# Designing an antibody Fv against a peptidase inhibitor I78 family protein

The target is a peptidase inhibitor I78 family protein from Comamonas aquatica.

Target sequence: MQNCNPDKAQWAVGKTNTEHNVSEARKQAGAYMVRVLRPGQATTMEFNAERLNLEVDATGRIVAARCG

Starting Fv, numbered sequentially along each chain: VH: QVQLVQSGGEVKKPGASVKVSCKASGYTSTDQMISWVRQAPGQGLEWMGWIDIYNGYTNYEQKFQGRVTMTTDTSTGTAYMELRSLTSDDTAVYYCARGILVEFFNDYFYYMGVWGQGTTVTVSS VL: DIQLTQSPDSLAVSLGERATINCKSSQSLSADGGKSSALAWYQQKPGQPPKLLIYWNKIRFSGVPDRFSGSGSGTDFTLTISSLQAEDVAVYYCQQPYRSPHTFGGGTKVDIK

This is the structural model for those sequences.
Amino acid sequence: MQNCNPDKAQWAVGKTNTEHNVSEARKQAGAYMVRVLRPGQATTMEFNAERLNLEVDATGRIVAARCG
Amino acid sequence: QVQLVQSGGEVKKPGASVKVSCKASGYTSTDQMISWVRQAPGQGLEWMGWIDIYNGYTNYEQKFQGRVTMTTDTSTGTAYMELRSLTSDDTAVYYCARGILVEFFNDYFYYMGVWGQGTTVTVSS
Amino acid sequence: DIQLTQSPDSLAVSLGERATINCKSSQSLSADGGKSSALAWYQQKPGQPPKLLIYWNKIRFSGVPDRFSGSGSGTDFTLTISSLQAEDVAVYYCQQPYRSPHTFGGGTKVDIK
């Protein structure tokens, strides 16, 4: 994986989406950018190989980490 | 995160290769994304690609794919860019730039916050 | 690929007057939050590397004077120098970090009239 490895970001699942946790998840995944996806948020569906997506629940805890 | 120091300028013949180094001097952050950008004489800035110092992941602009290799030495915090099969069109100043990851609302993007001094590569045909 | 088209290619502005530089993107640069756009502005003085002026379209980088401001959204962006100083003579580039290749605009040269 040259642009984003989501397996390297799985440690963040269950943690809050603090700036530190988001930044570290991006770093471990090797992604150029990261976005936090909140419930009900309209998001673009385009694939971006350089992007880490961190899905959070209503309390702001990370529930999934995926590249795209 | 003080400054980026690049290797010295080089003169090359067509067909040769050049390898430019880029080292963070002073203190090094563990979260480093290094972009390489070149500028031919009298021309604008041309993005070549990036490398993640931490894991060696790369993304190259398609026109350089197959001719460029970006690497890192994590023990020294040094990034390298090697460009092969040089032609006169590759005459340029080559810059490295360190990304800063900045948040706005829910999005985090890198911006090129610190630039090296540039390395002039001259390819004489 | 996302193309960035700057206009004008060059301009001459009297000291203390307003300089306005436009950047048009072939695709929207709006981030998912919708509040700002993934666009940067860089300044390059003769013989020097570029330096970051504005990121997230509107946020001045550390040390950048408040006479520099970015505006616009979507595909149309503007860098404004509210009161041009002699030290602002440079070429200005917009750049998008949103999608690879992370392209630059063609540059706008700003000179003193």

All structures and effects on binding here are computed predictions about a modelled interface, not measurements.

## Trial 1: VH Asn106Tyr, Tyr108Pro and Tyr110Phe

VH Asn106 and Tyr108 form backbone hydrogen bonds with target Val36 and Val34, respectively, while VH Tyr110 hydrogen-bonds to target Arg26. What happens with tyrosine, proline and phenylalanine in their places?

Prediction: The set is predicted to be deleterious, so the starting Fv remains the working design. No reliable pose emerges. Proline, which lacks a backbone NH, may disrupt the pairing, but its effect is not isolated.

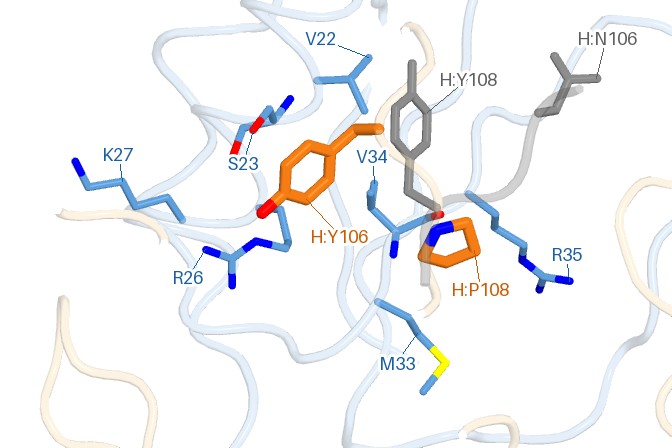
VH Asn106Tyr and Tyr108Pro overlaid on the earlier pose, with old side chains gray, new ones orange and target residues, including Val22 and Val34, blue. Here and below, any dashes link polar atoms that lie close in one sampled model; the text follows the consensus of the predictions, so the two can differ.

## Trial 2: VH Tyr108Asn

VH Tyr108 rests against target Val22 and Val34. How does a small, polar asparagine fare here?

Prediction: It is predicted to weaken binding and is dropped. The binding geometry becomes uncertain, but an amide probably suits these nonpolar valines poorly.

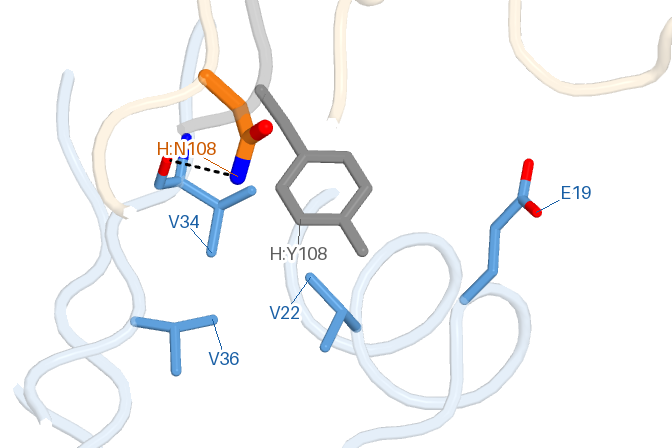
VH Tyr108Asn beside target Glu19, Val22, Val34 and Val36.

## Trial 3: VH Tyr108Leu

What if leucine takes the place of VH Tyr108 against the same target valines?

Prediction: This replacement is predicted to be beneficial and enters the working design. Leucine keeps the packing and backbone bond with target Val34. Elsewhere, VH Tyr110 gains a backbone hydrogen bond to target Tyr32, while VH Asp52 loses its salt bridge to target Arg26. The valine patch seems to prefer a wholly nonpolar partner.

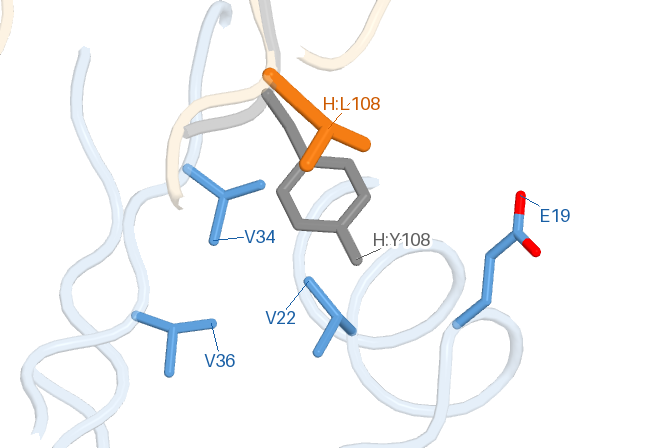
VH Tyr108Leu beside target Glu19, Val22, Val34 and Val36.

## Trial 4: VH Ser35Asp and Thr58Ser

VH Ser35 grazes target Tyr32, and VH Thr58 brushes the target's N-terminus. What do aspartate and serine do there?

Prediction: Together they are predicted to weaken binding, and neither is kept. VH Asp35 hydrogen-bonds to target Tyr32, but VH Tyr110 loses its bond to that residue. Placing a charge in sheltered surroundings may cost more than it returns.

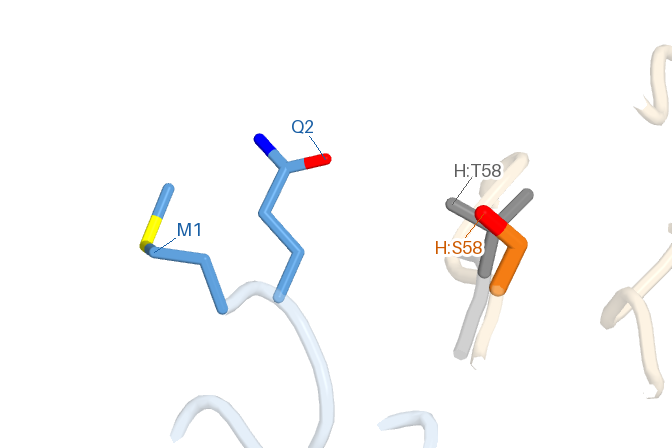
VH Thr58Ser near target Met1 and Gln2.

## Trial 5: VH Leu108Phe

VH Leu108 packs against target Val34 and pairs with its backbone. Does switching to phenylalanine matter?

Prediction: The replacement is predicted to be neutral, so leucine stays. The ring keeps both contacts and reaches target Val22, and VH Asp52 regains its salt bridge, but VH Tyr110 loses its backbone bond. Either hydrophobic side chain appears adequate.

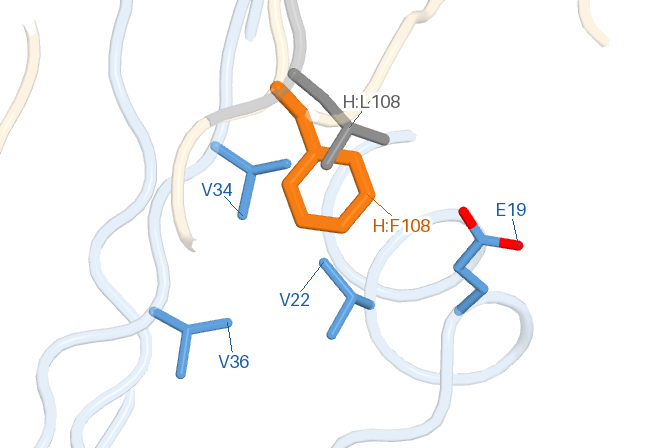
VH Leu108Phe beside target Glu19, Val22, Val34 and Val36.

## Trial 6: VH Tyr57Thr and Leu108Phe, VL Ser100Ala

VH Tyr57 touches target Gln2, Asn5 and Gly30, VH Leu108 meets target Val34, and the VL Ser100 backbone bonds to target Glu50. How do threonine, phenylalanine and alanine compare?

Prediction: The combination is predicted to be deleterious and is set aside. VL Ala100 keeps the backbone bond and VH Phe108 packs as in trial 5, but VH Thr57 reaches only target Asn3. Since phenylalanine alone is neutral, losing the tyrosine's broad contact is the likeliest cause.

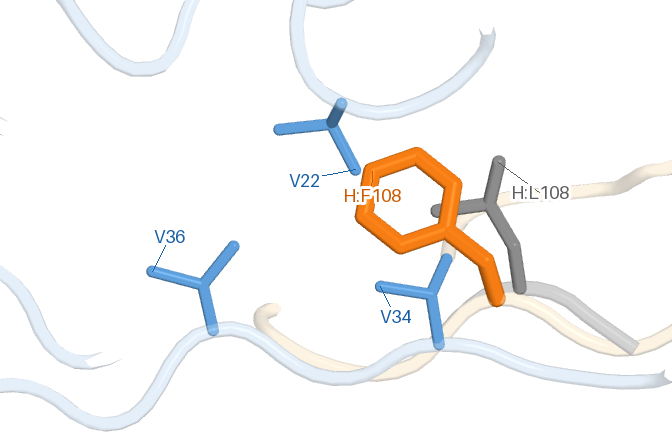
VH Leu108Phe with target Val22, Val34 and Val36.

## Trial 7: VH Tyr110Gly

VH Tyr110 packs against and hydrogen-bonds to target Arg26 and Tyr32. What follows from a change to glycine?

Prediction: Glycine is predicted to weaken binding greatly and is rejected. The Fv cannot be placed with confidence. Removing the ring probably sacrifices packing and loosens the CDR-H3 loop.

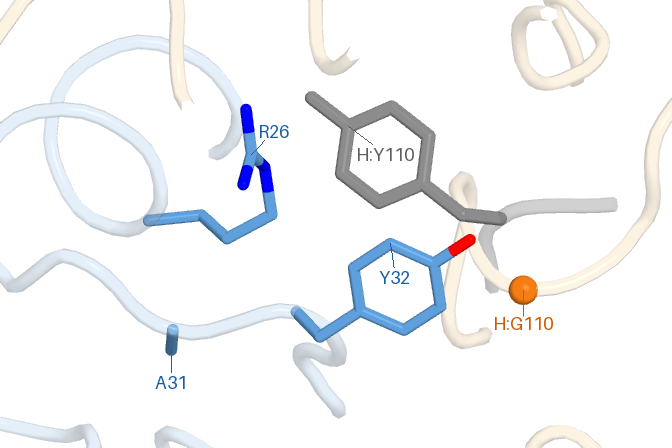
VH Tyr110Gly beside target Arg26, Ala31 and Tyr32.

## Trial 8: VH Met33Phe and Asn106Tyr

VH Met33 lies against target Tyr32, while VH Asn106 pairs with target Val36 and hydrogen-bonds to target Arg38 and Gln41. What happens when both become aromatic?

Prediction: The pair is predicted to strengthen binding greatly and joins the working design. VH Phe33 covers target Ala31 and Tyr32, and VH Tyr106 lies against target Val36 and Arg38 without the former hydrogen bonds. VH Gln32 takes over from VH Asp31 at target Arg26 and Lys27. Broader packing plausibly explains the gain, though neither ring can be credited alone.

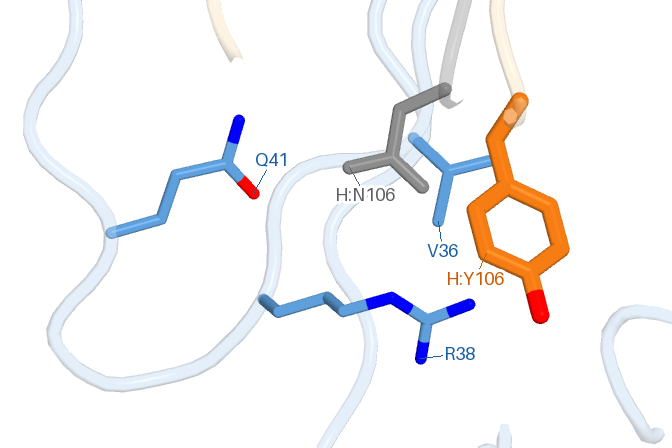
VH Asn106Tyr beside target Val36, Arg38 and Gln41.

## Trial 9: VH Asp52Phe, Asp107Val and Leu108Phe

VH Asp52 scarcely reaches target Gly30, VH Asp107 meets target Arg35, and VH Leu108 touches target Ser23 and Val34. What comes of phenylalanine, valine and phenylalanine here?

Prediction: The set is predicted to be beneficial, and all three carry forward. VH Phe52 packs against target Lys27 and Gly30, VH Val107 against target Met33, and VH Phe108 against target Glu19, Val22 and Val34. VH Asp31 recovers its contacts from VH Gln32. Trading aspartates that lack salt bridges for nonpolar packing may account for the benefit.

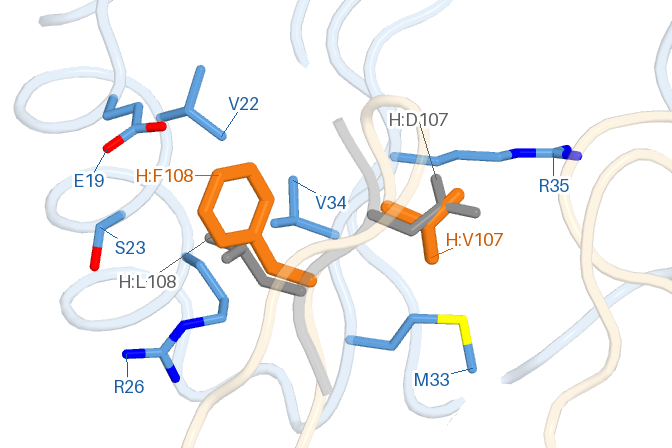
VH Leu108Phe and Asp107Val near target Glu19, Val22, Met33, Val34 and Arg35.

## Trial 10: VH Leu101Gly, Phe108Leu, Phe109Thr and Tyr110Phe

VH Leu101 and Tyr110 contact target Arg26, VH Phe108 covers the valine patch, and VH Phe109 meets target Tyr32 and Met33. How does CDR-H3 respond to smaller residues at all four?

Prediction: The changes are predicted to be strongly deleterious and are discarded. VH Gly101 and Leu108 make no lasting contact, VH Thr109 only skims target Tyr32, and VH Phe110 packs against that residue alone. Leucine serves well in trial 3, so its disengagement suggests a wider loss of loop support.

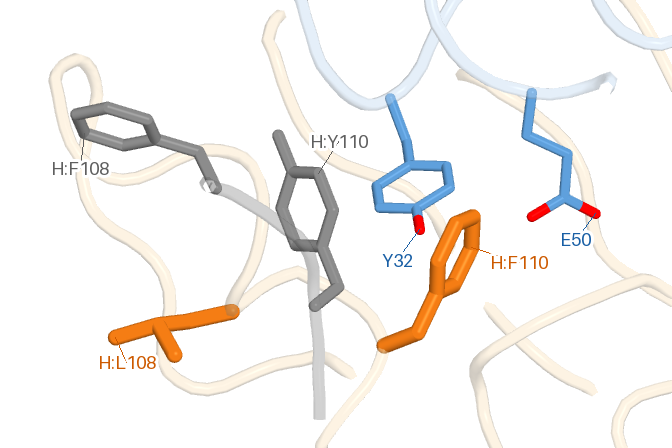
VH Phe108Leu and Tyr110Phe near target Tyr32 and Glu50, with the old binder overlaid on the new pose.

## Trial 11: VH Trp50Phe, Tyr54Trp and Tyr110Leu

VH Trp50 hydrogen-bonds to target Glu50, VH Tyr54 rests on target Lys27 and Gln28, and VH Tyr110 engages target Arg26 and Tyr32. What is the effect of phenylalanine, tryptophan and leucine instead?

Prediction: They are predicted to weaken binding sharply, leaving the working design unchanged. Without a dependable pose the cause is unclear, although phenylalanine cannot supply tryptophan's side-chain hydrogen bond.

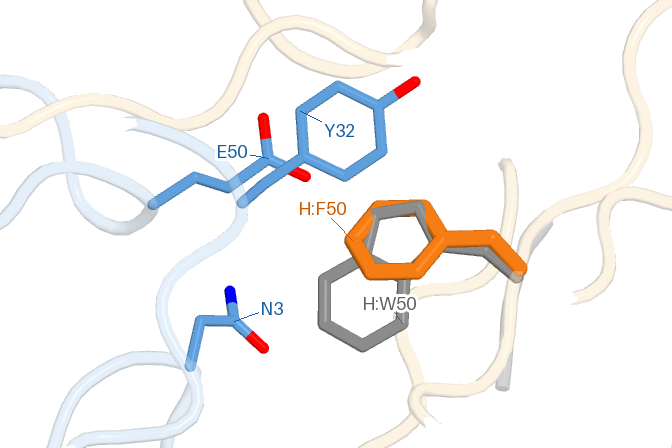
VH Trp50Phe overlaid on the earlier pose, near target Asn3, Tyr32 and Glu50.

## Trial 12: VH Tyr54Leu and Asn59Ile

VH Tyr54 contacts target Lys27 and Gln28, while VH Asn59 touches target Asn3 and hydrogen-bonds to target Glu50. How do aliphatic side chains fare here?

Prediction: This pair is predicted to be highly deleterious and is not adopted. No trustworthy complex results. These polar target residues may want polar partners, and isoleucine's side chain cannot bond to glutamate.

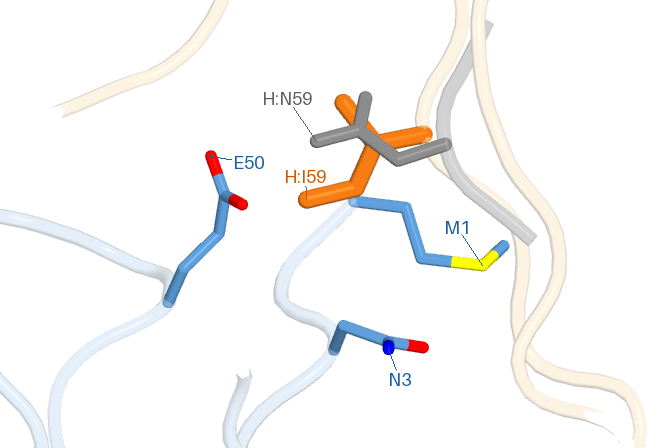
VH Asn59Ile near target Met1, Asn3 and Glu50.

## Trial 13: VH Tyr54Leu, Leu101Phe and Phe108Ser, VL Gly33Leu

VH Tyr54, Leu101 and Phe108 line the target helix, including Gln28, Arg26 and Val22, respectively, and VL Gly33 grazes target Ala42. What do leucine, phenylalanine, serine and leucine bring?

Prediction: The group is predicted to weaken binding greatly and is dropped. VH Ser108 bonds to the target Val34 backbone but loses the packing, and VH Leu54 gives up target Gln28. VH Phe101 still meets target Arg26, and VL Leu33 packs against target Ala42. Lost hydrophobic coverage, including at target Met33, probably outweighs that addition.

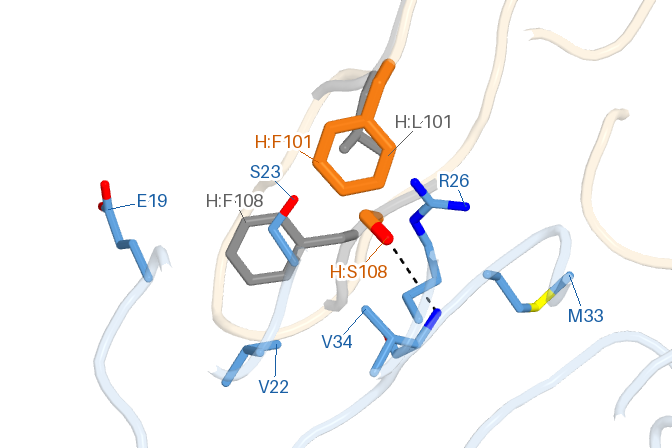
VH Phe108Ser and Leu101Phe near target Val22, Arg26, Met33 and Val34.

## Trial 14: VH Phe52Tyr, Asn59His and Tyr110Asp, VL Pro97Ile

VH Phe52 touches target Lys27 and Gly30, VH Asn59 bonds to target Glu50, VH Tyr110 holds target Arg26 and Tyr32, and VL Pro97 brushes the latter. What if they become tyrosine, histidine, aspartate and isoleucine?

Prediction: The combination is predicted to be strongly deleterious, so the working design stands. VH Tyr52 gains a hydrogen bond to target Arg26 and VL Ile97 packs against target Tyr32. However, VH His59 leaves target Glu50 for Met1 and Asn3, and VH Asp110 loses target Arg26 despite its opposite charge. Those losses plausibly dominate.

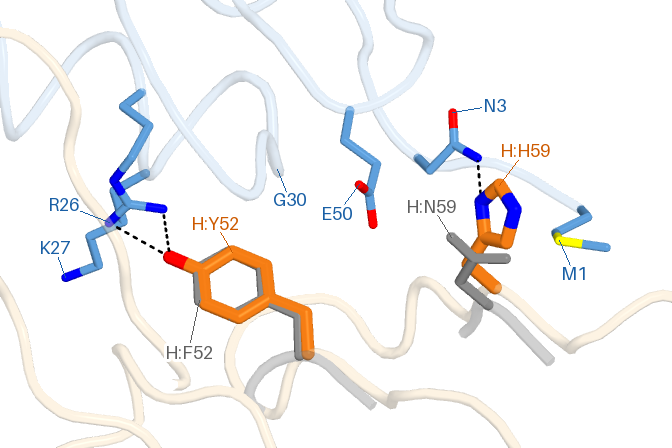
VH Phe52Tyr and Asn59His near target Asn3, Arg26, Lys27 and Glu50.

## Trial 15: VH Asp31Ile, Tyr106Trp and Phe108Thr

VH Asp31 forms a salt bridge with target Arg26, while VH Tyr106 and Phe108 pair with target Val36 and Val34. Where do isoleucine, tryptophan and threonine lead?

Prediction: They are predicted to weaken binding severely, and none is retained. The pose is too uncertain to interpret, though removing the charge and shrinking VH 108 are both plausible costs.

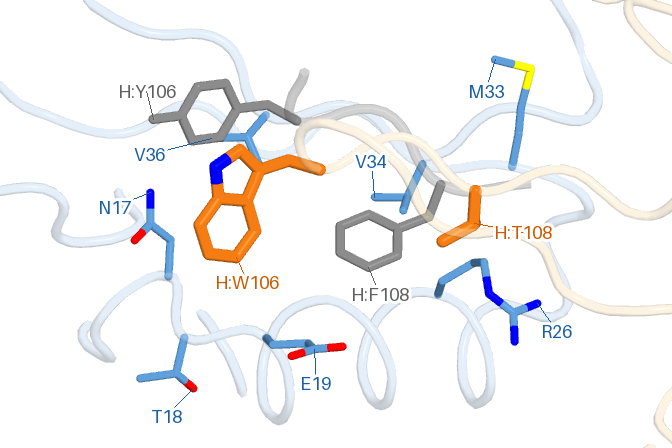
VH Tyr106Trp and Phe108Thr near target Glu19, Arg26, Val34 and Val36.

## Trial 16: VH Thr30Asp, Thr58Ser and Tyr110Phe, VL Gly34Asp

VH Thr30 and VL Gly34 have no persistent target contact, VH Thr58 skims target Met1 and Asn3, and VH Tyr110 hydrogen-bonds to target Arg26. How do two aspartates, a serine and a phenylalanine compare?

Prediction: The set is predicted to strengthen binding and enters the working design. VH Asp30 forms a salt bridge with target Lys27. VH Phe110 loses the bond to target Arg26 but still packs against it and target Tyr32. VH Ser58 stays marginal, and VL Asp34 finds no stable target partner. The salt bridge is the likeliest contributor, although it is not tested alone.

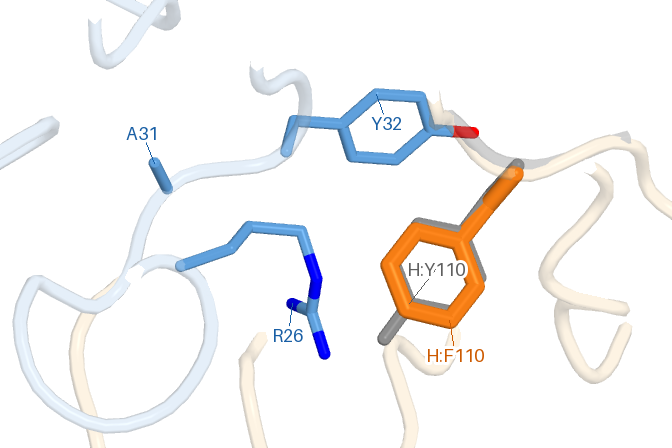
VH Tyr110Phe beside target Arg26, Ala31 and Tyr32.

## The final design and what the predictions favor

The trial 16 design is the best overall, with a confidently modelled interface and much stronger predicted binding than the start. It carries VH Thr30Asp, Met33Phe, Asp52Phe, Thr58Ser, Asn106Tyr, Asp107Val, Tyr108Phe and Tyr110Phe, plus VL Gly34Asp.

Final Fv: VH: QVQLVQSGGEVKKPGASVKVSCKASGYTSDDQFISWVRQAPGQGLEWMGWIFIYNGYSNYEQKFQGRVTMTTDTSTGTAYMELRSLTSDDTAVYYCARGILVEFFYVFFFYMGVWGQGTTVTVSS VL: DIQLTQSPDSLAVSLGERATINCKSSQSLSADGDKSSALAWYQQKPGQPPKLLIYWNKIRFSGVPDRFSGSGSGTDFTLTISSLQAEDVAVYYCQQPYRSPHTFGGGTKVDIK

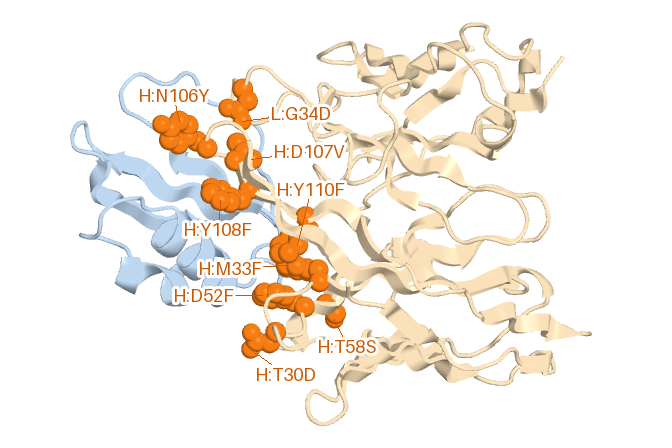
The final complex, with the target pale blue, the binder pale orange and side chains that differ from the start as orange spheres.

The predictions favor a CDR-H3 that pairs with the target backbone at Val34 and Val36 and covers the nearby nonpolar surface. Single replacements give the clearest lessons: leucine or phenylalanine suits VH 108 where asparagine does not, and glycine is costly at VH 110.

Combined replacements suggest aromatic rings at VH 33, 109 and 110 around target Tyr32, at VH 52 and 54 against target Lys27, and at VH 57 near the target's N-terminus, with tyrosine at VH 106 and valine at VH 107. They also favor acidic VH 30 and 31 facing target Lys27 and Arg26, and keeping the hydrogen-bond donors VH Trp50 and Asn59 at target Glu50. The predictions argue against small or polar replacements on the hydrophobic face of CDR-H3, proline where backbones pair, and stripping target Glu50 of its partners.